# Reading substitutions in a minibinder for a Lon N-terminal domain-containing protein

The target is the Lon N-terminal domain-containing protein from Marinicella.

Target sequence: MSQHESIEVALFPIPGMVAFPGTTAPLHVFEPRYRAMINHCLDTGALLAVSHTRKALHANSSPKIKKIPVNSLDLNSNLQTYEAFEVFSAGNCELIETTEDGRMHVDIPFKHRLRQLEVIQQVPFKTVRCEIFEDAESLLAPQQLDDMLAGLQQLVLALSQKANPELHAVLMQDDWQNLSAKAFSFQLFTYFKFEPDFMQTVLEQDRVEDRLRLIWQGFSHSI

Starting binder sequence: MKILSVFSKINGLEIYMPKPLLEKNEEIYEIYRKLKDYNEEEVKELKEALKKKGLDFEVEISEF

This is the structural model for those sequences.
């Protein structure tokens, strides 16, 4: 039996950002420590993971609430206020551009959903050992799954028609229409934004039908 | 840390600006590319450019 089924990734905890396999995150990297992490990934081929954080609720989930001006009594340092969830996605960094002032535009096309096994280091940036988080087999008959997918495809197409003609055009193309249920259950979040904790719950489901049920519930609450 | 979100709202749903739409609008793309600190002046410039193009999108900065 192989002992090398784990992978090591650089981990970027970003409150409110839930990354799904098959989606791409565009990042604008300003701060020196994050530029160092990105350069490490670009130089070595290491994967970069992006994870939502558990402690975003402590900050009231509102970006308009200013930080409380207390020392460490109510808050850890900024480095420890936000704890990453254990399930996240990773991909290879793609450098789009470095501006004249050294800021970086990077795309991360996420390939792998991962589960954290162990923290390797915190400094100079966080790295973790992970396993690939694969789906369990569906418990539904194939036709039942196809019906769920078809219903959701019809719904999002109708919503896109009212919202945005360019989105509607994208969702009319065969590459979207022919997505598998699994791919749809992840790639939907390229275009549709939900509450971060809800999206995290979707990401954590190991069966495609459970993700599709949650997605349906998410739209039902919004309609 | 600051995160920029550009999205529209329809019936309580939030829909991200599609990347092809951003790339197709050269003036908006240049403003987006030049963002440095996501300060109020930069965000205002982006909002005005979107409005000038008739694109009904909201711009939000989240700080953590």
């Amino acid at each position: 039996m192989s002992q090398h089924e784990s992978i090591e990734v650089a981990l970027f905890p970003i409150p409110g950002m839930v990354a799904f396999p098959g989606t791409t995150a565009p990042l604008h990297v300003f701060e020196p420590r994050y530029r160092a992490m990105i350069n490490h990934c670009l130089d070595t081929g290491a994967l970069l993971a992006v994870s939502h954080t558990r402690k975003a609720l402590h900050a009231n989930s509102s970006p308009k609430i200013k930080k409380i001006p207390v020392n460490s009594l109510d808050l850890n340092s900024n480095l420890q206020t936000y704890e990453a969830f254990e399930v996240f996605s990773a991909g290879n960094c793609e450098l789009i551009e470095t501006t004249e002032d050294g800021r970086m535009h990077v795309d991360i096309p996420f390939k792998h959903r991962l589960r954290q096994l162990e923290v390797i280091q915190q400094v100079p940036f966080k790295t973790v050992r992970c396993e690939i988080f694969e789906d369990a087999e569906s418990l539904l008959a194939p036709q039942q799954l196809d019906d769920m997918l078809a219903g959701l495809q019809q719904l999002v197409l109708a919503l896109s028609q009212k919202a945005n003609p360019e989105l509607h055009a994208v969702l009319m193309q065969d590459d979207w229409q022919n997505l598998s249920a699994k791919a749809f259950s992840f790639q939907l979040f390229t275009y549709f934004k939900f509450e971060p904790d809800f999206m995290q719950t979707v990401l954590e489901q190991d069966r495609v039908e459970d993700r599709l049920r949650l997605i349906w519930q998410g739209f039902s609450h919004s309609i | 840390m600051k995160i920029l979100s550009v999205f529209s709202k329809i019936n309580g749903l939030e829909i991200y600006m599609p990347k092809p739409l951003l790339e197709k609008n050269e003036e908006i793309y240049e403003i987006y590319r030049k963002l440095k600190d996501y300060n109020e002046e930069e965000v205002k410039e982006l909002k005005e450019a979107l409005k000038k193009k008739g694109l009904d999108f909201e711009v939000e900065i989240s700080e953590f």

Every structure and every verdict below comes from computation; nobody has measured how tightly any of these designs binds.

## Tyr16His

Is predicted binding better after Tyr16His, or not?

Better, yes, and by a large margin. The substitution is carried forward, so the design holding it becomes the parent, the running best against which the next step is compared. Residue 16 sits in the binder's second strand, where its backbone pairs with the target's Tyr191 and its side chain lies against the target's Tyr191 and Lys193. Histidine keeps all of this. The modelled pose shifts, though: binder Met1 now reaches the target's Leu27 and Val29, and binder Lys2 gains a backbone pairing with the target's His28, while binder Glu14 loses its salt bridge to the target's Lys193. A smaller, more polar ring may simply suit this spot better than tyrosine's.

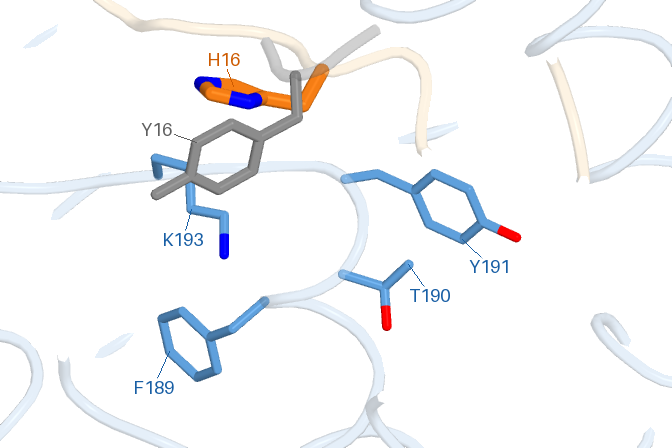
Close-up of Tyr16His, with the old side chain in gray, the new one in orange, and the target's Phe189, Thr190, Tyr191 and Lys193 in blue. Only one of the repeated predictions is pictured each time, with dashes for its possible hydrogen bonds; the text counts only contacts that most of the models share.

## Glu14Pro

How does Glu14Pro look for binding?

Poor; binding is predicted to deteriorate badly, and the parent stays as it was. Glu14 lies in the same strand, and its backbone hydrogen-bonds with the backbone of the target's Lys193. With proline, the model no longer settles on a trustworthy arrangement, so there are no new contacts to read. The likely reason is that proline lacks the backbone N–H that other residues have, which makes it a poor fit for a paired strand.

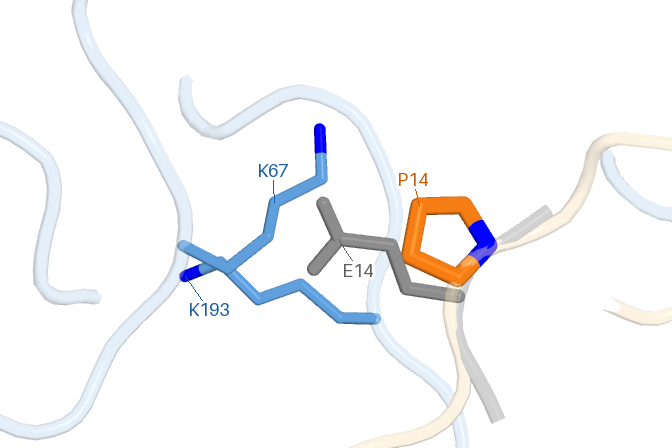
Close-up of Glu14Pro, with the target's Lys67 and Lys193.

## Lys19Arg

I would like to ask, if you don't mind, whether Lys19Arg is bad news for the binding of the binder.

No, it's good news, at least in the prediction: the design improves, and arginine is carried forward. The contacts would not have suggested it. Lys19, in the binder's first helix, forms a salt bridge with the target's Asp107. Arginine keeps the positive charge but holds no lasting contact with the target in the model, and nearby binder Leu21 loses its contact with the target's Glu166. Nothing in the modelled interface explains the gain.

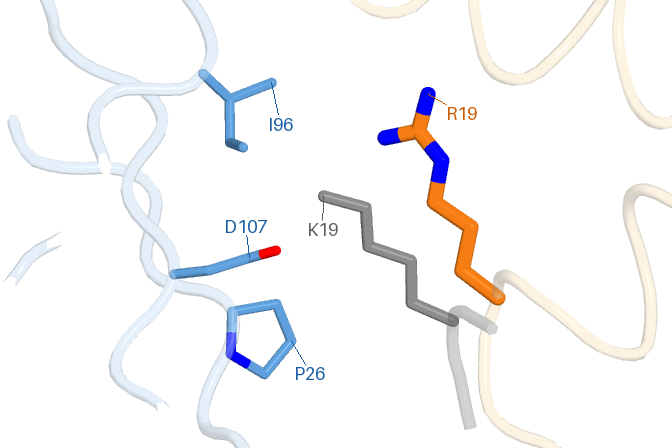
Close-up of Lys19Arg, with the target's Pro26, Ile96 and Asp107.

## Lys53Tyr

Does Lys53Tyr compromise recognition of the target?

Yes, recognition is predicted to be compromised, and the parent keeps its lysine. Residue 53 is in the binder's third helix and has no lasting contact with the target, either as lysine or as tyrosine. The substitution trades a charged side chain for a largely nonpolar aromatic one, but the contacts do not show why that should cost anything.

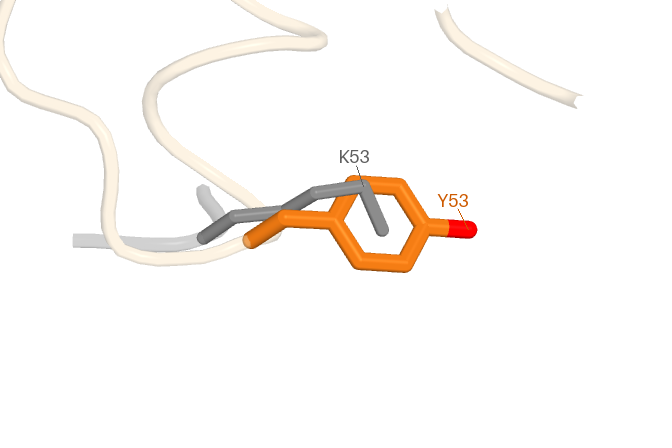
Close-up of Lys53Tyr, where no target residue is near enough to be drawn.

## His16Ser

Is binding better after His16Ser, or not?

Not. It's predicted to be much worse, and histidine stays. On paper serine keeps every contact at this position: the backbone pairing with the target's Tyr191, and the packing against the target's Tyr191 and Lys193. Farther off, binder Lys2 loses its backbone pairing with the target's His28. Serine is polar but small and has no ring, so it probably fills the space beside Tyr191 less well. Polarity alone, it seems, is not what makes histidine succeed here.

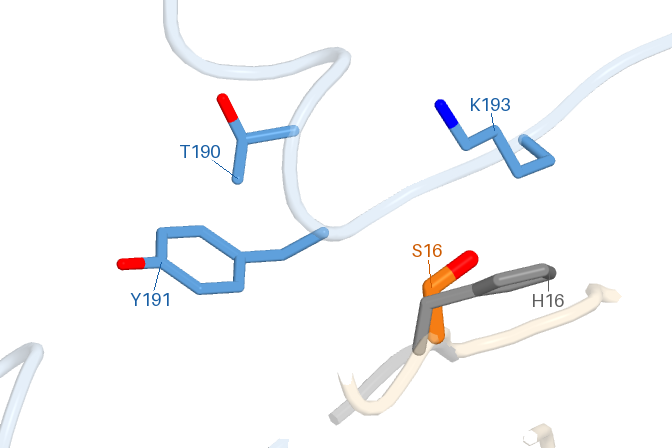
Close-up of His16Ser, with the target's Thr190, Tyr191 and Lys193.

## Ile10Leu

How does Ile10Leu look for binding?

Unremarkable, with predicted binding about unchanged; the parent keeps isoleucine. Residue 10, in the binder's first strand, rests on the target's Lys162. Leucine does the same and also touches the target's Leu159. The two side chains are equally greasy and the same size, which may be why the exchange matters so little.

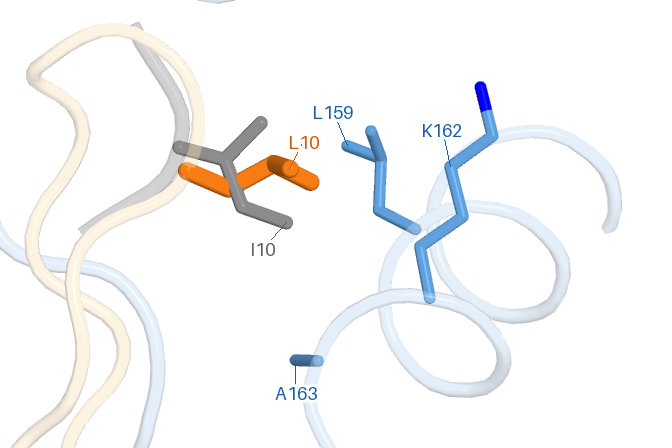
Close-up of Ile10Leu, with the target's Leu159, Lys162 and Ala163.

## Ile15Tyr

I would like to ask, if you don't mind, whether Ile15Tyr is bad news for the binding of the binder.

Yes, it's bad news: the predicted loss is large, and the substitution is dropped. Ile15, in the second strand, nestles against the target's Ala163 and Phe192. Tyrosine actually collects more partners, with a hydrogen bond to the target's Asn164 and contacts with Leu167, Tyr191 and Phe192. But the whole pose shifts. Binder Met1 leaves the target's Leu27 and Val29, and binder Lys2 loses its pairing with His28. The bulkier side chain probably does not fit without pushing the binder out of place.

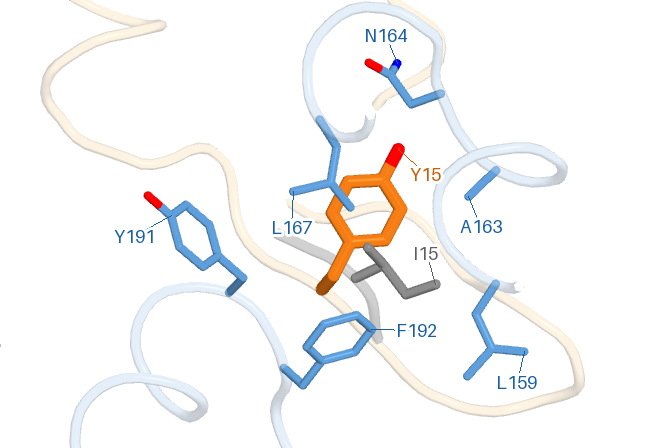
Close-up of Ile15Tyr, with the target's Leu159, Ala163, Asn164, Leu167, Tyr191 and Phe192.

## Asp37Asn

Does Asp37Asn compromise recognition of the target?

No, recognition is predicted to be more or less unaffected, and the parent keeps aspartate. Asp37 sits in a binder loop and makes a salt bridge with the target's Arg103. Asparagine has no charge, and only a faint contact with that arginine remains. The lost charge pair therefore seems to contribute little to the prediction.

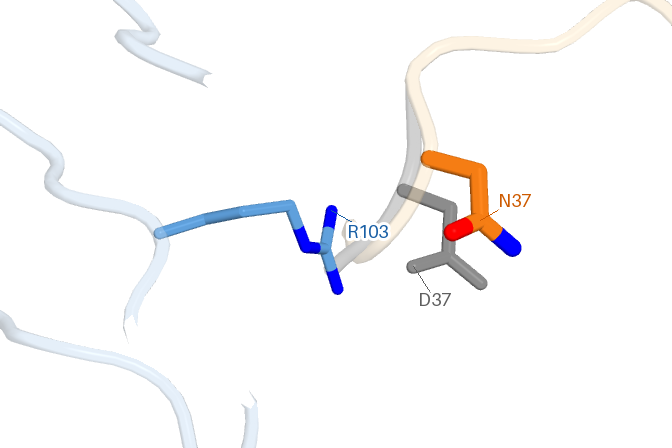
Close-up of Asp37Asn, with the target's Arg103.

## Met17Phe

Is binding better after Met17Phe, or not?

Better, yes, according to the prediction, and phenylalanine joins the parent alongside His16 and Arg19. Residue 17, in the second strand, faces the target's Leu167 as methionine. Phenylalanine keeps that contact and adds one with the target's Asn164. Its broad nonpolar ring plausibly covers this patch more fully. Nearby, binder Leu21 exchanges the target's Val170 for Glu166.

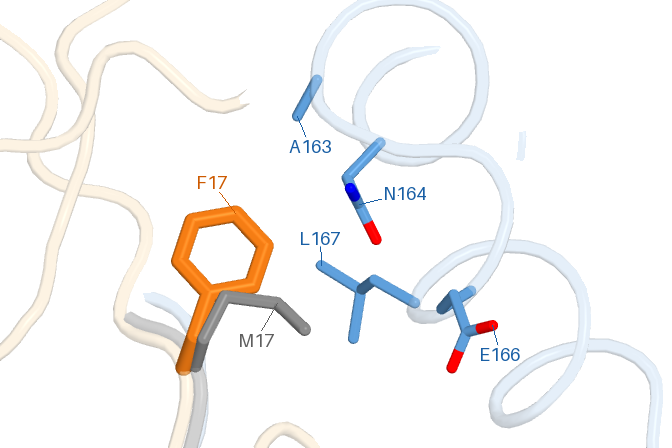
Close-up of Met17Phe, with the target's Ala163, Asn164, Glu166 and Leu167.

## Lys53Tyr in the updated parent

How does Lys53Tyr look for binding now that Phe17 is in place?

Poor; binding is again predicted to deteriorate, and lysine remains. As before, neither side chain at position 53 has a lasting contact with the target. Elsewhere, binder Leu13 gains the target's Phe192 and binder Met1 loses Tyr34, which does not account for the result. What the repeat adds is consistency: the tyrosine is unfavorable in both parents.

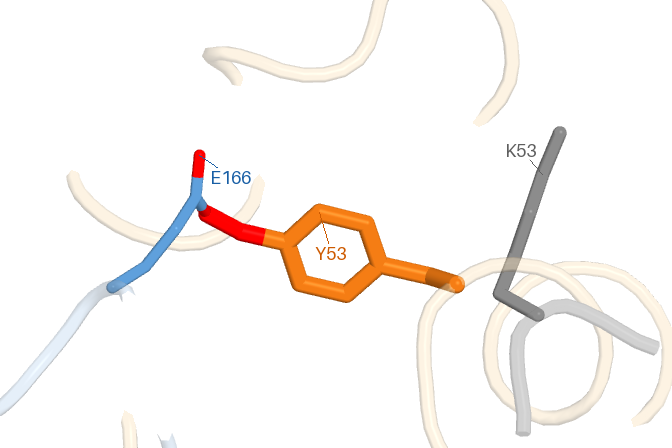
Close-up of Lys53Tyr in the updated parent, with the target's Glu166.

## Leu13His

I would like to ask, if you don't mind, whether Leu13His is bad news for the binding of the binder.

Yes, it's bad news, with a large predicted loss; leucine stays. Leu13, in the second strand, packs against the target's Phe194, Phe219 and Ser222. Histidine gains hydrogen bonds to Ser222 and to the backbone of Gly218, yet gives up the contact with Phe219. The likely lesson is that a polar side chain is a poor trade in a pocket lined by two phenylalanines, even when it finds hydrogen bonds there.

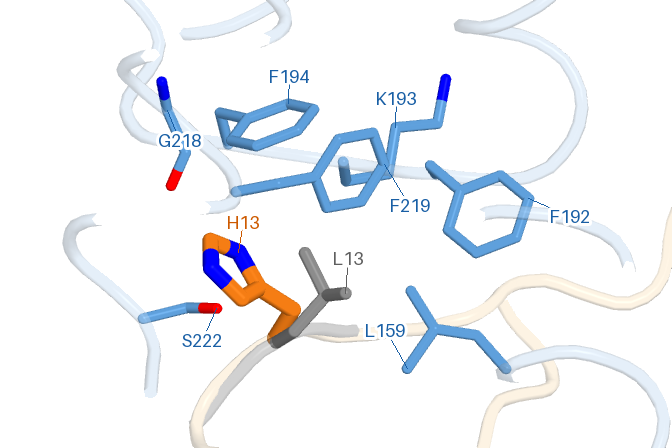
Close-up of Leu13His, with the target's Leu159, Phe192, Lys193, Phe194, Gly218, Phe219 and Ser222.

## Lys36Arg

Does Lys36Arg compromise recognition of the target?

Yes, the prediction is that recognition suffers, so the parent keeps lysine. Lys36 is in a binder loop, where its backbone hydrogen-bonds to the target's His28 and its side chain forms a salt bridge with the target's Glu97. Arginine preserves the backbone bond but not the salt bridge. Both residues are positively charged, so the difference probably lies in how arginine's larger, differently shaped end group fits beside Glu97.

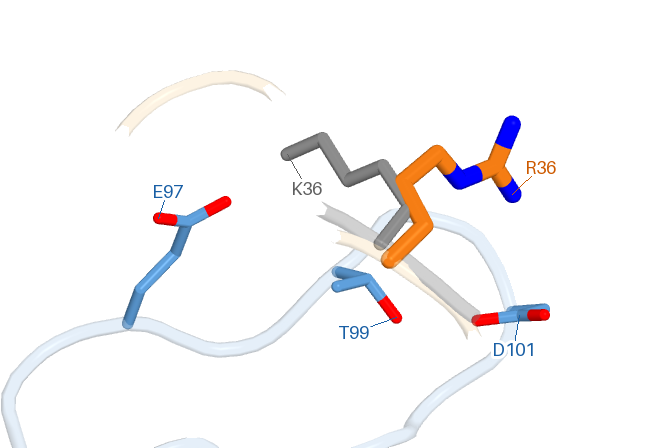
Close-up of Lys36Arg, with the target's Glu97, Thr99 and Asp101.

## Leu55Asp

Is binding better after Leu55Asp, or not?

Not better; predicted to be about the same, and the parent is unchanged. Leu55, in a binder loop, only grazes the target's Asn164. Aspartate hydrogen-bonds to that asparagine, and binder Lys53 picks up a salt bridge with the target's Glu166. These new polar contacts may do no more than offset the loss of a nonpolar side chain.

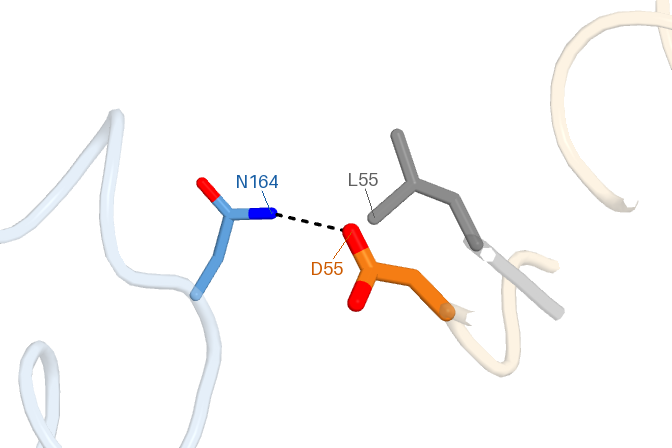
Close-up of Leu55Asp, with the target's Asn164.

## His16Ser in the updated parent

How does His16Ser look for binding with Phe17 present?

Poor; binding is once more predicted to deteriorate sharply, and histidine stays. Serine again keeps the backbone pairing with the target's Tyr191 and the contacts with Tyr191 and Lys193. This time binder Phe17 next door loses the target's Leu167. The missing ring remains the most likely reason.

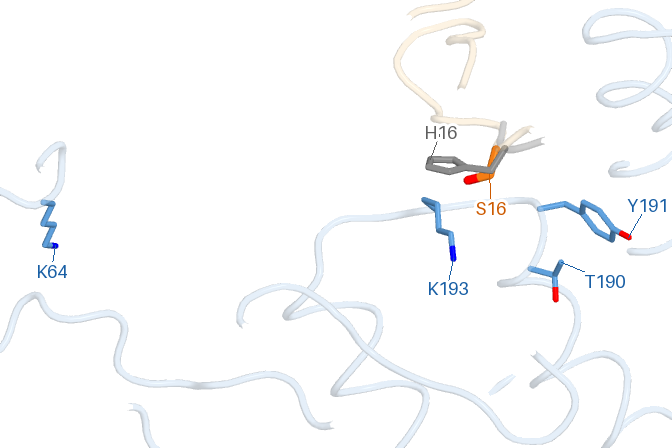
Close-up of His16Ser in the updated parent, with the target's Lys64, Thr190, Tyr191 and Lys193.

## Ser8Ile

I would like to ask, if you don't mind, whether Ser8Ile is bad news for the binding of the binder.

No, neither good nor bad: the prediction hardly moves, and serine is retained. Ser8, in the first strand, has no lasting contact with the target. Isoleucine reaches the target's Ala163, a small nonpolar partner that perhaps offers too little surface to matter.

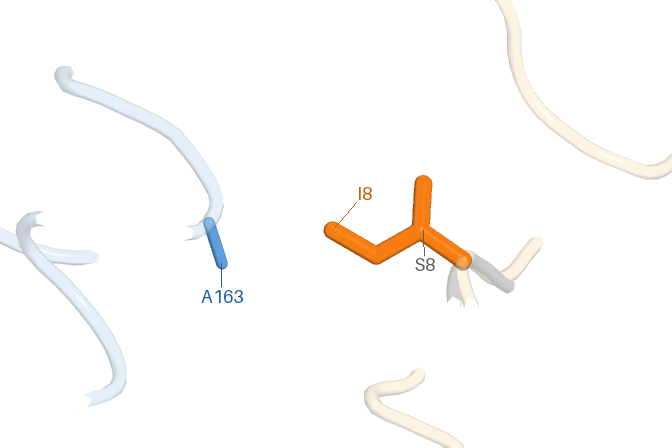
Close-up of Ser8Ile, with the target's Ala163.

## Asp56Asn

Does Asp56Asn compromise recognition of the target?

Yes, recognition is predicted to be compromised, and aspartate stays. Residue 56 is in a binder loop and has no lasting contact with the target before or after. The substitution removes a negative charge, but the contacts leave the loss unexplained.

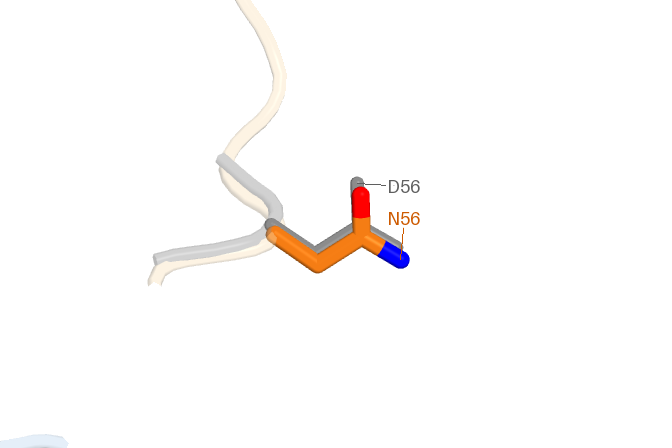
Close-up of Asp56Asn, where no target residue is near enough to be drawn.

## Phe7Leu

Is binding better after Phe7Leu, or not?

Not. It's predicted to be far worse, so phenylalanine stays. Phe7, in the first strand, does not touch the target, and neither does leucine. Even so, the pose shifts: binder Met1 loses the target's Leu27 and Val29, and binder Lys2 loses its pairing with His28. Phe7 may support the binder's own shape, a job the smaller, ringless leucine would do less well.

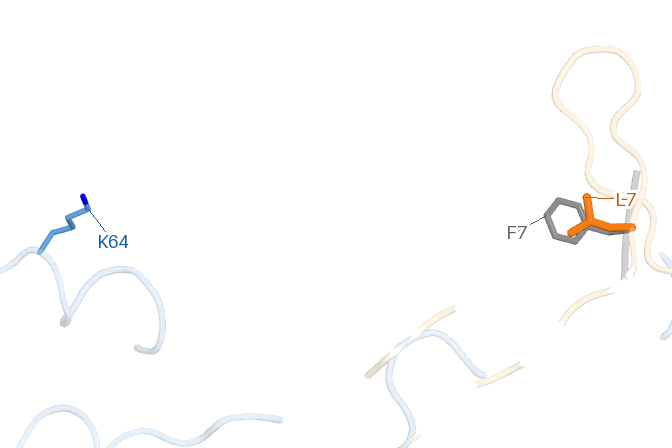
Close-up of Phe7Leu, with the target's Lys64.

## Asp37Asn in the updated parent

How does Asp37Asn look for binding with Phe17 present?

Unremarkable, with predicted binding about unchanged, so aspartate remains. Here asparagine hydrogen-bonds to the target's Arg103 in place of the salt bridge. As in the earlier parent, the charge at position 37 appears dispensable.

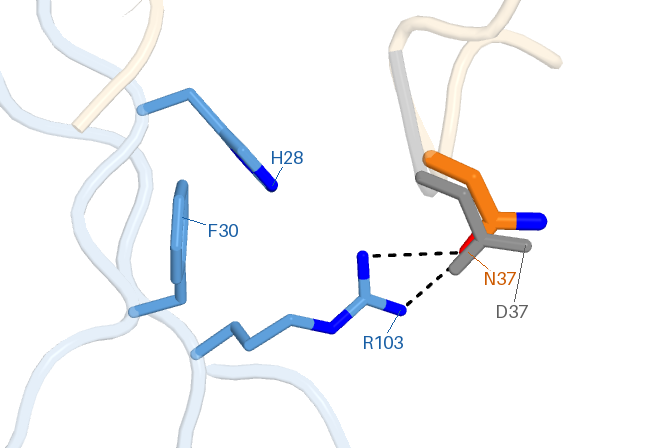
Close-up of Asp37Asn in the updated parent, with the target's His28, Phe30 and Arg103.

## The best design

The overall best is the parent carrying Tyr16His/Lys19Arg/Met17Phe, predicted to be far better than the starting design.

Final binder sequence: MKILSVFSKINGLEIHFPRPLLEKNEEIYEIYRKLKDYNEEEVKELKEALKKKGLDFEVEISEF

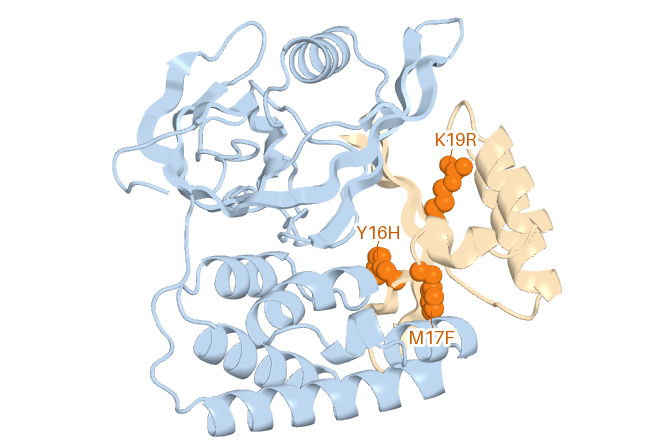
The whole final complex, with the target in pale blue, the binder in pale orange, and the side chains that differ from the start as orange spheres.

## What this target wants from a binder

The predictions favor a binder whose second strand carries much of the interface. Position 13 wants a nonpolar side chain such as leucine against the target's Phe194 and Phe219; histidine fails there despite its hydrogen bonds. Position 14 should keep its backbone pairing with Lys193, so proline is to be avoided. Position 15 favors compact isoleucine over bulky tyrosine. Position 16 favors histidine over both tyrosine and serine, which suggests a modest polar ring beside Tyr191. Position 17 favors phenylalanine over methionine, against Leu167 and Asn164.

The first strand supports this arrangement. In the final model, Met1 and Lys2 meet the target around Leu27, His28 and Val29, though neither was varied. Phe7 is worth keeping even though it never touches the target. Position 10 accepts isoleucine or leucine, and position 8 accepts serine or isoleucine.

In the loops, lysine at position 36 is favored beside Glu97, and arginine is not an equal substitute. Positions 37 and 55 tolerate the changes tried. Arginine at 19, lysine at 53 and aspartate at 56 are also favored, for reasons the contacts do not reveal.

The broader caution is that more contacts do not guarantee a better prediction. A new side chain has to suit its surroundings and leave the rest of the binder in place.